# Side-chain recognition between a minibinder and a Pseudoalteromonas secretion activator protein

The target is a secretion activator protein from Pseudoalteromonas, or possibly one domain of it, and the binder is a helical miniprotein of 92 residues. All structures and binding effects described here come from computation rather than experiment.

Target sequence: MQFPNLEKVKQQPDVAAALSNYSPKFTDCILTILHHEGAFRRDGGLNNHASDRGGLTKYGISQKAYPRLDIRNLDLTKAVRLYYRDYWEPMQCDHVPTGLALMLLDGAVQHGVDGMTRMVQGTVSAAIDGLFGSLTLKAVLGKMPSQLITGLLAERSRLYFGICQDDPTQRINLNGWFNRLAQVTERCFTTLASDYLSTLTSRAYGGPEHGHS

Starting binder: MEKIKKYIKEFKRRKIEKIMKIEDKEKFDQAAVDLVLAQYLMNMIMNEVPKAKNKEEIKKIVKKHSEQYVANGGPHDYEDDIKLFLEFLLEN

The starting design meets a helical face of the target with three helices. On helix 1, Lys12 hydrogen-bonds to target Asn175 and Asn179, while Ile19 and Met20 lie against target Phe161. Helix 2 runs from Phe28, also on Phe161, through Val36, among target Leu153, Phe178 and Leu181, to Tyr40 and Met44 beside target Glu186. On helix 3, Asn72 reaches target Ser146 and Phe189. Throughout, residues numbered above 100 belong to the target, and all substitutions are in the binder.

## 1. F28L

With F28L, predicted binding drops relative to the starting design, which remains the baseline. Phe28 rests against target Phe161 and Gln165, whereas the leucine variant cannot be placed reliably on the target. Leucine is still hydrophobic, so the reach or flat face of the aromatic ring may be what matters.

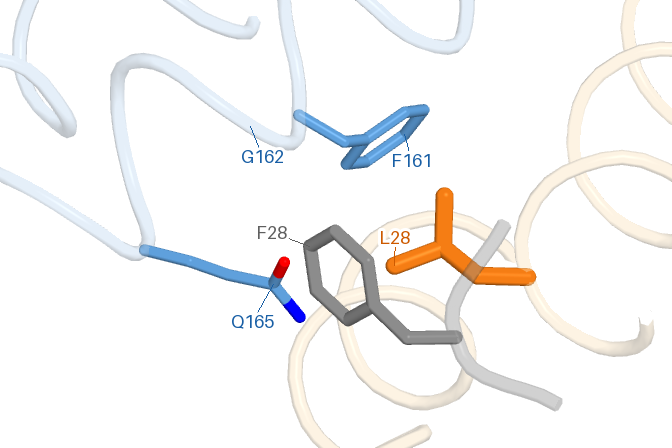
F28L is shown with the old side chain in gray, the new one in orange, and target Phe161, Gly162 and Gln165 in blue. In every panel, a dashed line is a polar contact in that particular model; the discussion ignores those that don't recur across predictions.

## 2. A32R

Consider A32R, which is predicted to hurt binding. Ala32, on helix 2, sets its methyl group against target Phe161, and with arginine no dependable bound arrangement emerges. A long, charged side chain probably fits poorly so close to that ring and to the positive charge of target Arg158. Alanine stays.

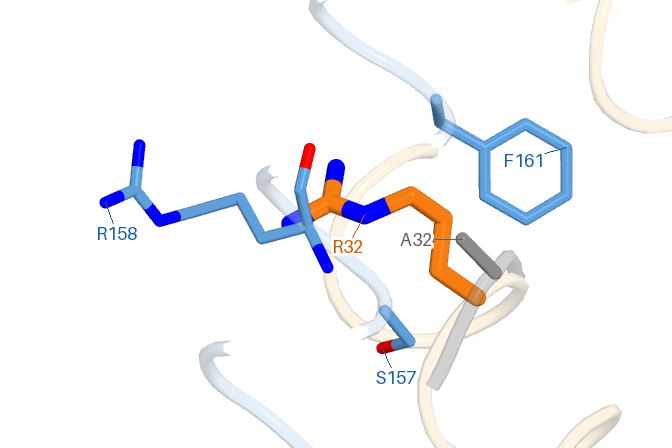
A32R is shown with target Ser157, Arg158 and Phe161.

## 3. K12Y/M20Q

The short verdict on K12Y/M20Q is that worse binding is expected. The pair replaces the lysine that hydrogen-bonds to target Asn175 and Asn179, and puts a polar amide where Met20 touches target Phe161, Cys164 and Arg171. The resulting complex is too uncertain to supply new contacts. Either substitution could be responsible, and neither is kept.

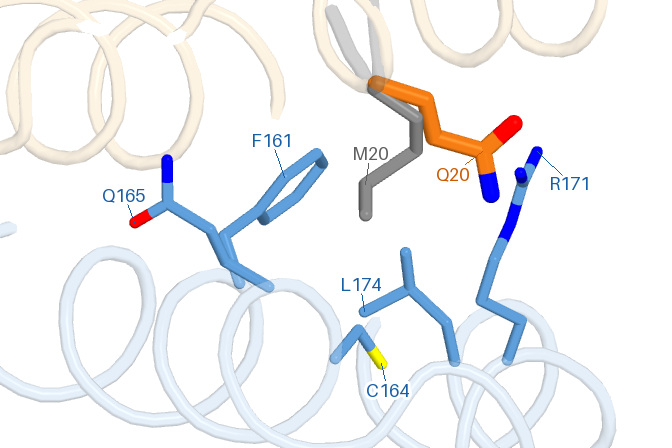
M20Q, with the variant laid onto the earlier design's pose, appears near target Phe161, Cys164 and Arg171.

## 4. Y40A/G73F

Computed affinity following Y40A/G73F turns out far higher. On helix 2, Tyr40 lies across target Thr185, Glu186 and Phe189; alanine keeps the first two, leaves Phe189 and adds Ala182. On helix 3, Gly73 only grazes target Thr150, while phenylalanine reaches Ser146 and Phe189.

The binder also shifts. Its Asp29 forms a salt bridge with target Arg158 and touches Ala154, Phe28 trades target Gln165 for Arg158, and Ala32 leaves target Phe161. Removing one ring may let helix 2 settle while the new ring takes over Phe189, but the two contributions cannot be separated. Both substitutions enter the baseline.

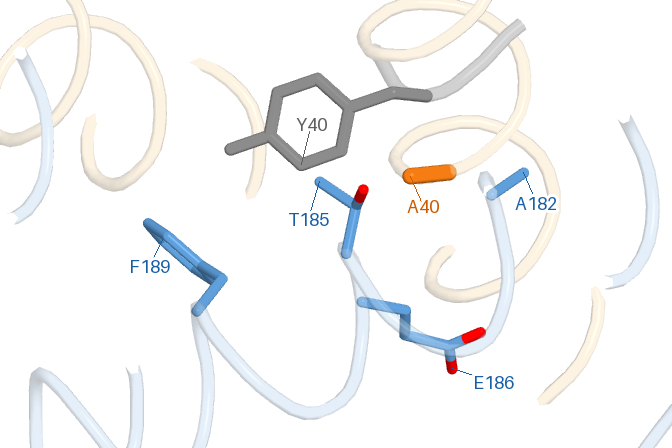
Y40A is shown with target Ala182, Thr185, Glu186 and Phe189.

## 5. I19E

In terms of predicted binding, I19E is a large step backward from the baseline. Glutamate still touches target Phe161, as isoleucine does, but a carboxylate is costly to remove from water and probably gains little from a nonpolar ring. Farther away, binder Val33 loses target Leu153, and binder Asn47 loses a hydrogen bond to target Gln2. Ile19 is retained.

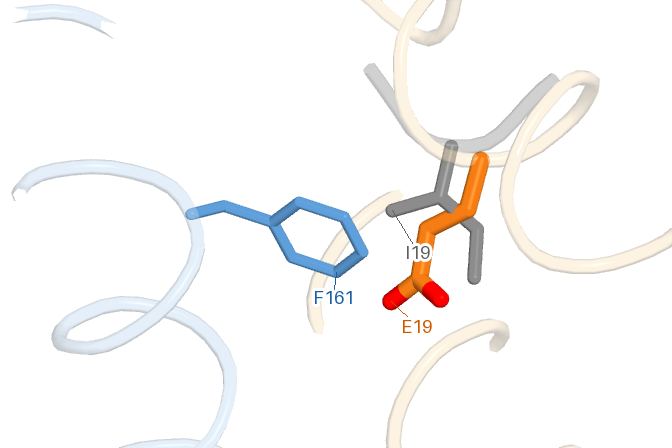
I19E is shown beside target Phe161.

## 6. K12H/A40Y

Given K12H/A40Y, modelled binding drops sharply. Histidine keeps a hydrogen bond to target Asn175 and touches Phe178, but lacks lysine's bond to Asn179. The restored Tyr40 meets only target Glu186, where alanine also meets Ala182 and Thr185. Binder Asp29, Val33 and Met44 lose contacts too, although Met20 gains target Cys164. Tyrosine may be propping helix 2 away from the surface, but histidine could share the blame. The baseline stands.

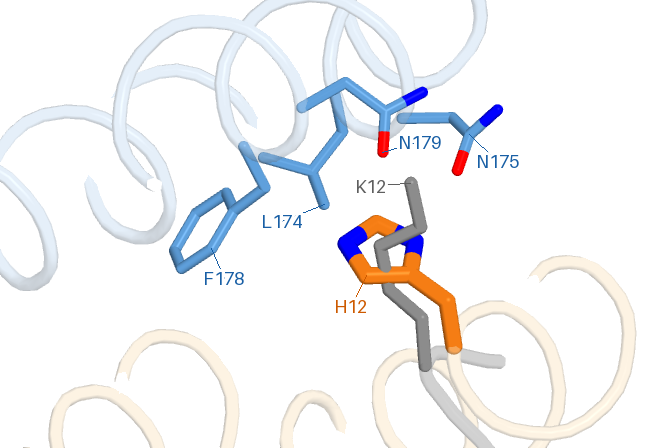
K12H is shown with target Leu174, Asn175, Phe178 and Asn179.

## 7. V36M

Take V36M, which is predicted to hurt binding severely. Val36 sits among target Leu153, Phe178, Leu181, Ala182 and Thr185. Methionine keeps all but Thr185, yet binder Asp29 parts from target Ala154 and Val33 from Leu153. The hollow seems sized for a compact, branched residue, with a longer chain disturbing its neighbours on helix 2. Valine stays.

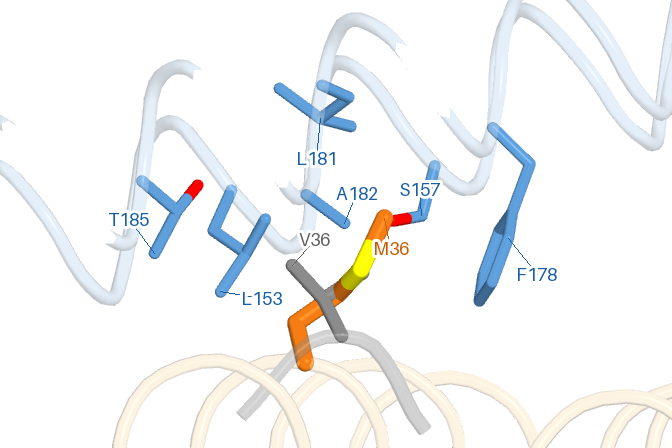
V36M appears among target Leu153, Phe178, Leu181, Ala182 and Thr185.

## 8. M44S

In brief, M44S is expected to bind better. Met44, on helix 2, lies against target Glu186 and Phe189, whereas serine only brushes Glu186. Binder Phe73 gains target Thr150, and Asn47 gives up its hydrogen bond to target Gln2. A small polar group may suit the neighbouring carboxylate while leaving helix 3 room to settle. Ser44 joins Ala40 and Phe73 in the baseline.

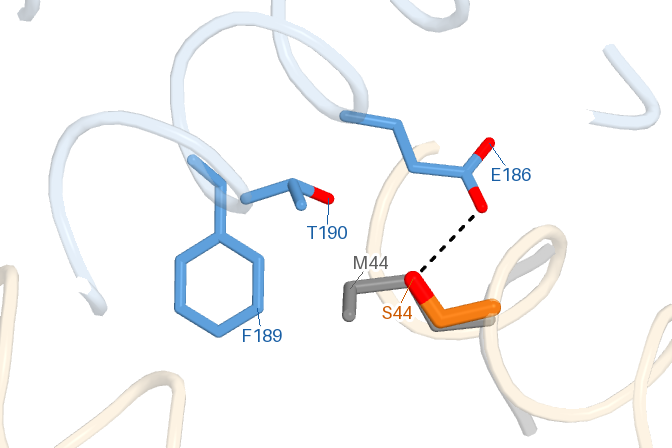
M44S is shown with target Glu186, Phe189 and Thr190.

## 9. K9F/A71M

Predicted affinity after K9F/A71M is essentially unchanged. On helix 1, phenylalanine touches target Asn175 just as Lys9 does, and on helix 3 neither alanine nor methionine at position 71 holds a lasting contact. Binder Leu37 loses target Leu153 without evident net cost. The added hydrophobic surface finds no new partner, and the pair is not adopted.

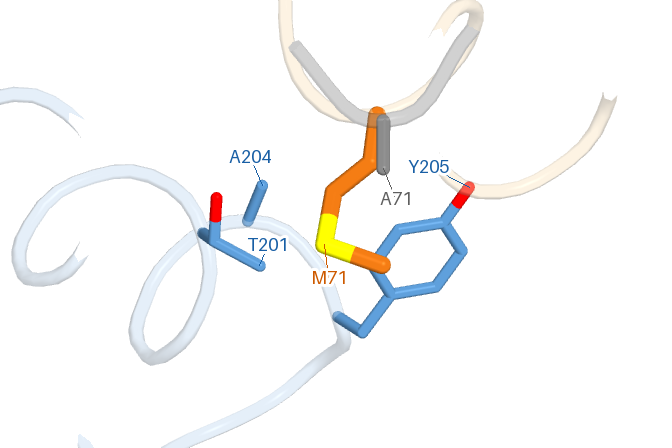
A71M is shown with target Thr201, Ala204 and Tyr205.

## 10. A71M

For computed binding, A71M alone is neither a gain nor a loss. Position 71 again makes no persistent contact with either side chain, which suggests that it lies outside the working interface. Read with the previous variant, this implies that K9F also does little. The baseline keeps Ala71.

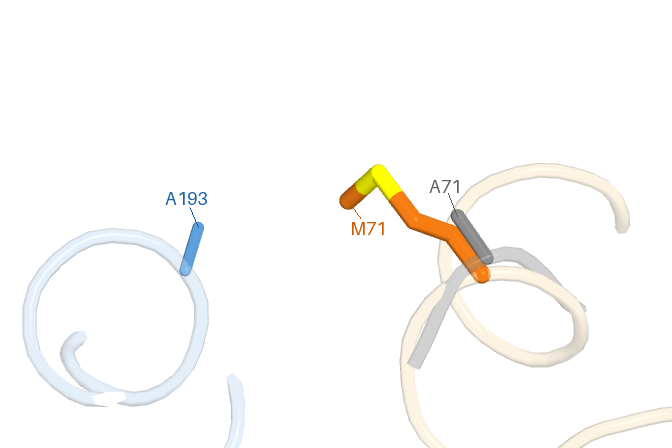
A71M is shown with target Ala193.

## 11. V36M

When V36M is made in the baseline containing Ser44, predicted binding falls steeply. Valine and methionine both touch target Leu153, Phe178, Leu181 and Ala182, but binder Lys12 loses its hydrogen bond to the backbone of target Asn175. In both backgrounds, then, methionine costs contacts elsewhere, supporting the inference that it is too long for the site. It is again set aside.

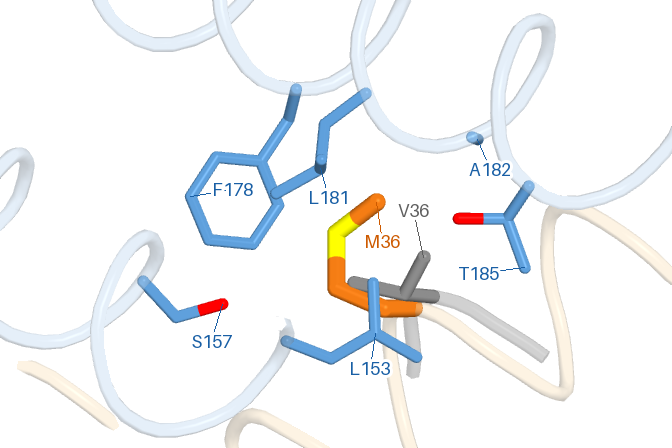
V36M is shown with target Leu153, Ser157, Phe178, Leu181 and Ala182.

## 12. S44K/Y69L

Now consider S44K/Y69L, which hurts modelled binding. Ser44 and Tyr69 each only skim target Glu186. In their place, Lys44 lies along Glu186 and hydrogen-bonds to target Thr190, and Leu69, on helix 3, meets target Phe189. Binder Val36 also gains target Thr185. These added contacts do not explain the decline, and neither substitution is carried forward.

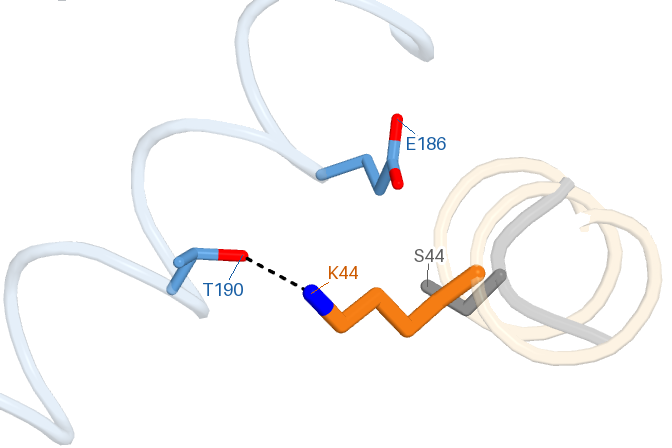
S44K is shown beside target Glu186 and Thr190.

## 13. I16M/Q68Y

The prediction for I16M/Q68Y, in short, is little or no change in binding. On helix 1, methionine covers the same hydrophobic patch as Ile16: target Phe161, Leu174 and Phe178. On helix 3, Gln68 has no stable partner, while tyrosine rests on target Phe189 and hydrogen-bonds to its backbone. That gain may be offset as binder Leu37 loses target Leu153 and Asn47 loses its bond to Glu186. The baseline is unchanged.

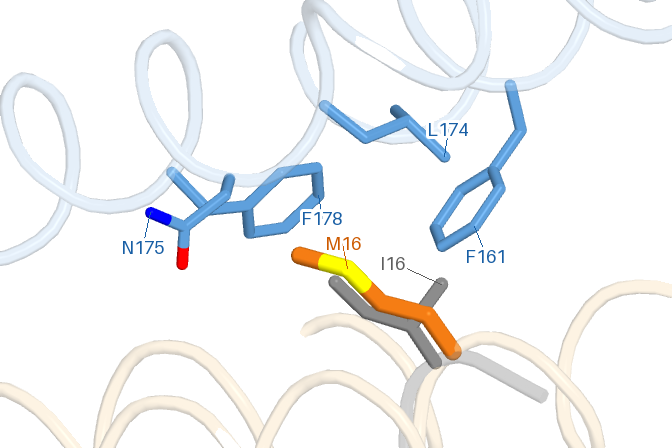
I16M appears with target Phe161, Leu174, Asn175 and Phe178.

## 14. V33Y/L35D

Computed affinity following V33Y/L35D proves far lower. On helix 2 of the baseline, Val33 fits against target Thr150, Leu153 and Ala154, and Leu35 against target Phe178. The variant yields no trustworthy docked structure. Tyrosine may crowd the target helix, and aspartate brings charge to a nonpolar contact, but their effects are not isolated. Both are discarded.

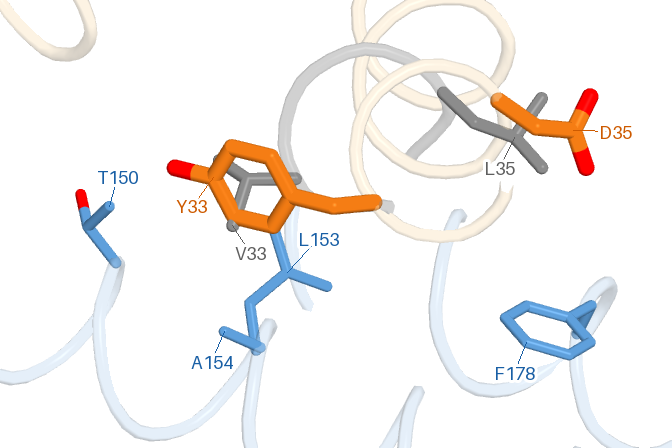
V33Y/L35D is shown with target Thr150, Leu153, Ala154 and Phe178.

## 15. K9Q

In terms of expected binding, K9Q is about level with the baseline. Lys9 leans on target Asn175, and glutamine makes only glancing contact there. Since lysine, glutamine and phenylalanine (alongside A71M) all fare similarly, this contact appears to contribute little. Lys9 remains.

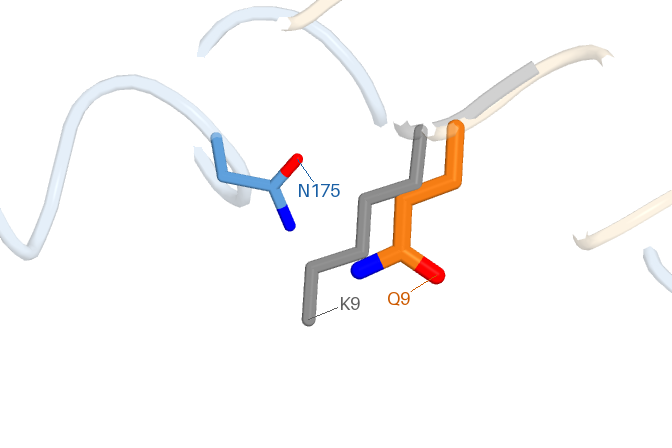
K9Q is shown beside target Asn175.

## 16. L37N

With L37N, predicted binding drops greatly. Leucine makes a hydrophobic contact with target Leu153 that asparagine scarcely maintains. Contacts along helix 2 rearrange: Phe28 loses target Arg158, Asp29 exchanges packing against Ala154 for Arg158, Val33 loses Thr150, and Ala32 regains Phe161. A polar amide probably covers Leu153 poorly and unsettles the helix. Leu37 is kept.

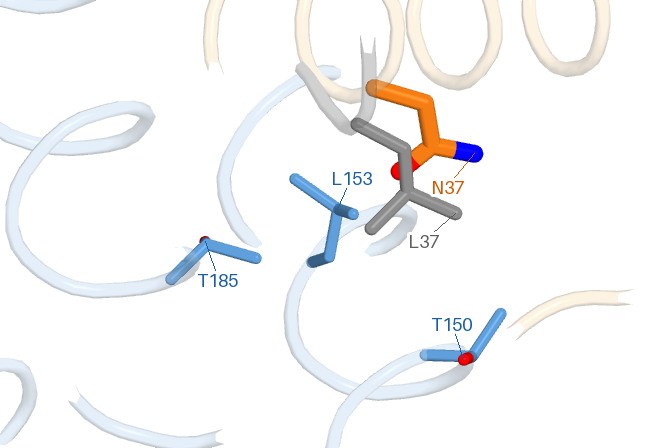
L37N is shown with target Thr150, Leu153 and Thr185.

## 17. K12R

Consider K12R, which is predicted to help binding. Arginine preserves lysine's hydrogen bonds to target Asn175, including its backbone, and to Asn179, while its packing moves from Asn175 to Phe178 and Asn179. Binder Val36 gains target Thr185 and Asn43 gains Glu186, although Asn47 loses its bond to Glu186. The flat guanidinium group plausibly combines hydrogen bonding with a broader packing surface. Arg12 is carried forward.

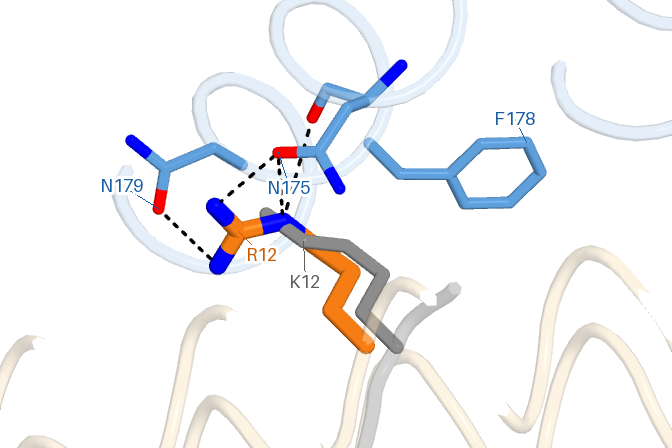
K12R is shown with target Asn175, Phe178 and Asn179.

## The resulting design and the target's preferences

The best design overall carries K12R/Y40A/M44S/G73F and is predicted to bind far better than the start.

Final binder: MEKIKKYIKEFRRRKIEKIMKIEDKEKFDQAAVDLVLAQALMNSIMNEVPKAKNKEEIKKIVKKHSEQYVANFGPHDYEDDIKLFLEFLLEN

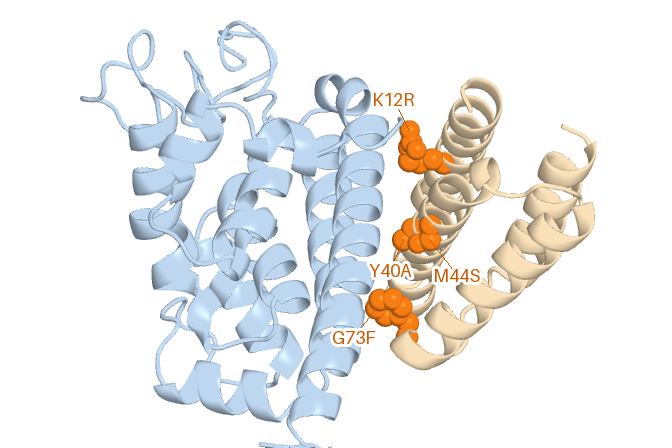
The whole final complex is shown with the target in pale blue, the binder in pale orange, and side chains that differ from the start as orange spheres.

In this confidently modelled interface, the predictions favor a closely fitted nonpolar centre. Binder Val36 occupies the hollow by target Leu153, Phe178 and Leu181, with Leu37 covering Leu153, while hydrophobic Ile19 and aromatic Phe28 meet target Phe161. Binder Ile16, Met20, Val33 and Leu35 extend this surface, although none is tested alone.

Around that centre, they favor a long hydrogen-bond donor at position 12, arginine over lysine, facing target Asn175 and Asn179. They also favor a small polar residue at 44, where serine hydrogen-bonds to target Glu186 in the final complex. A small residue at 40 and an aromatic one at 73, against target Phe189, are favored as a pair, in a pose that lets binder Asp29 form a salt bridge with target Arg158. Positions 9 and 71 appear tolerant.

The predictions disfavor charge against target Phe161 from positions 19 or 32, loss of the ring at 28, extra length at 36 and a polar amide at 37. This target appears to reward side chains matched in size and polarity more than it rewards added contact.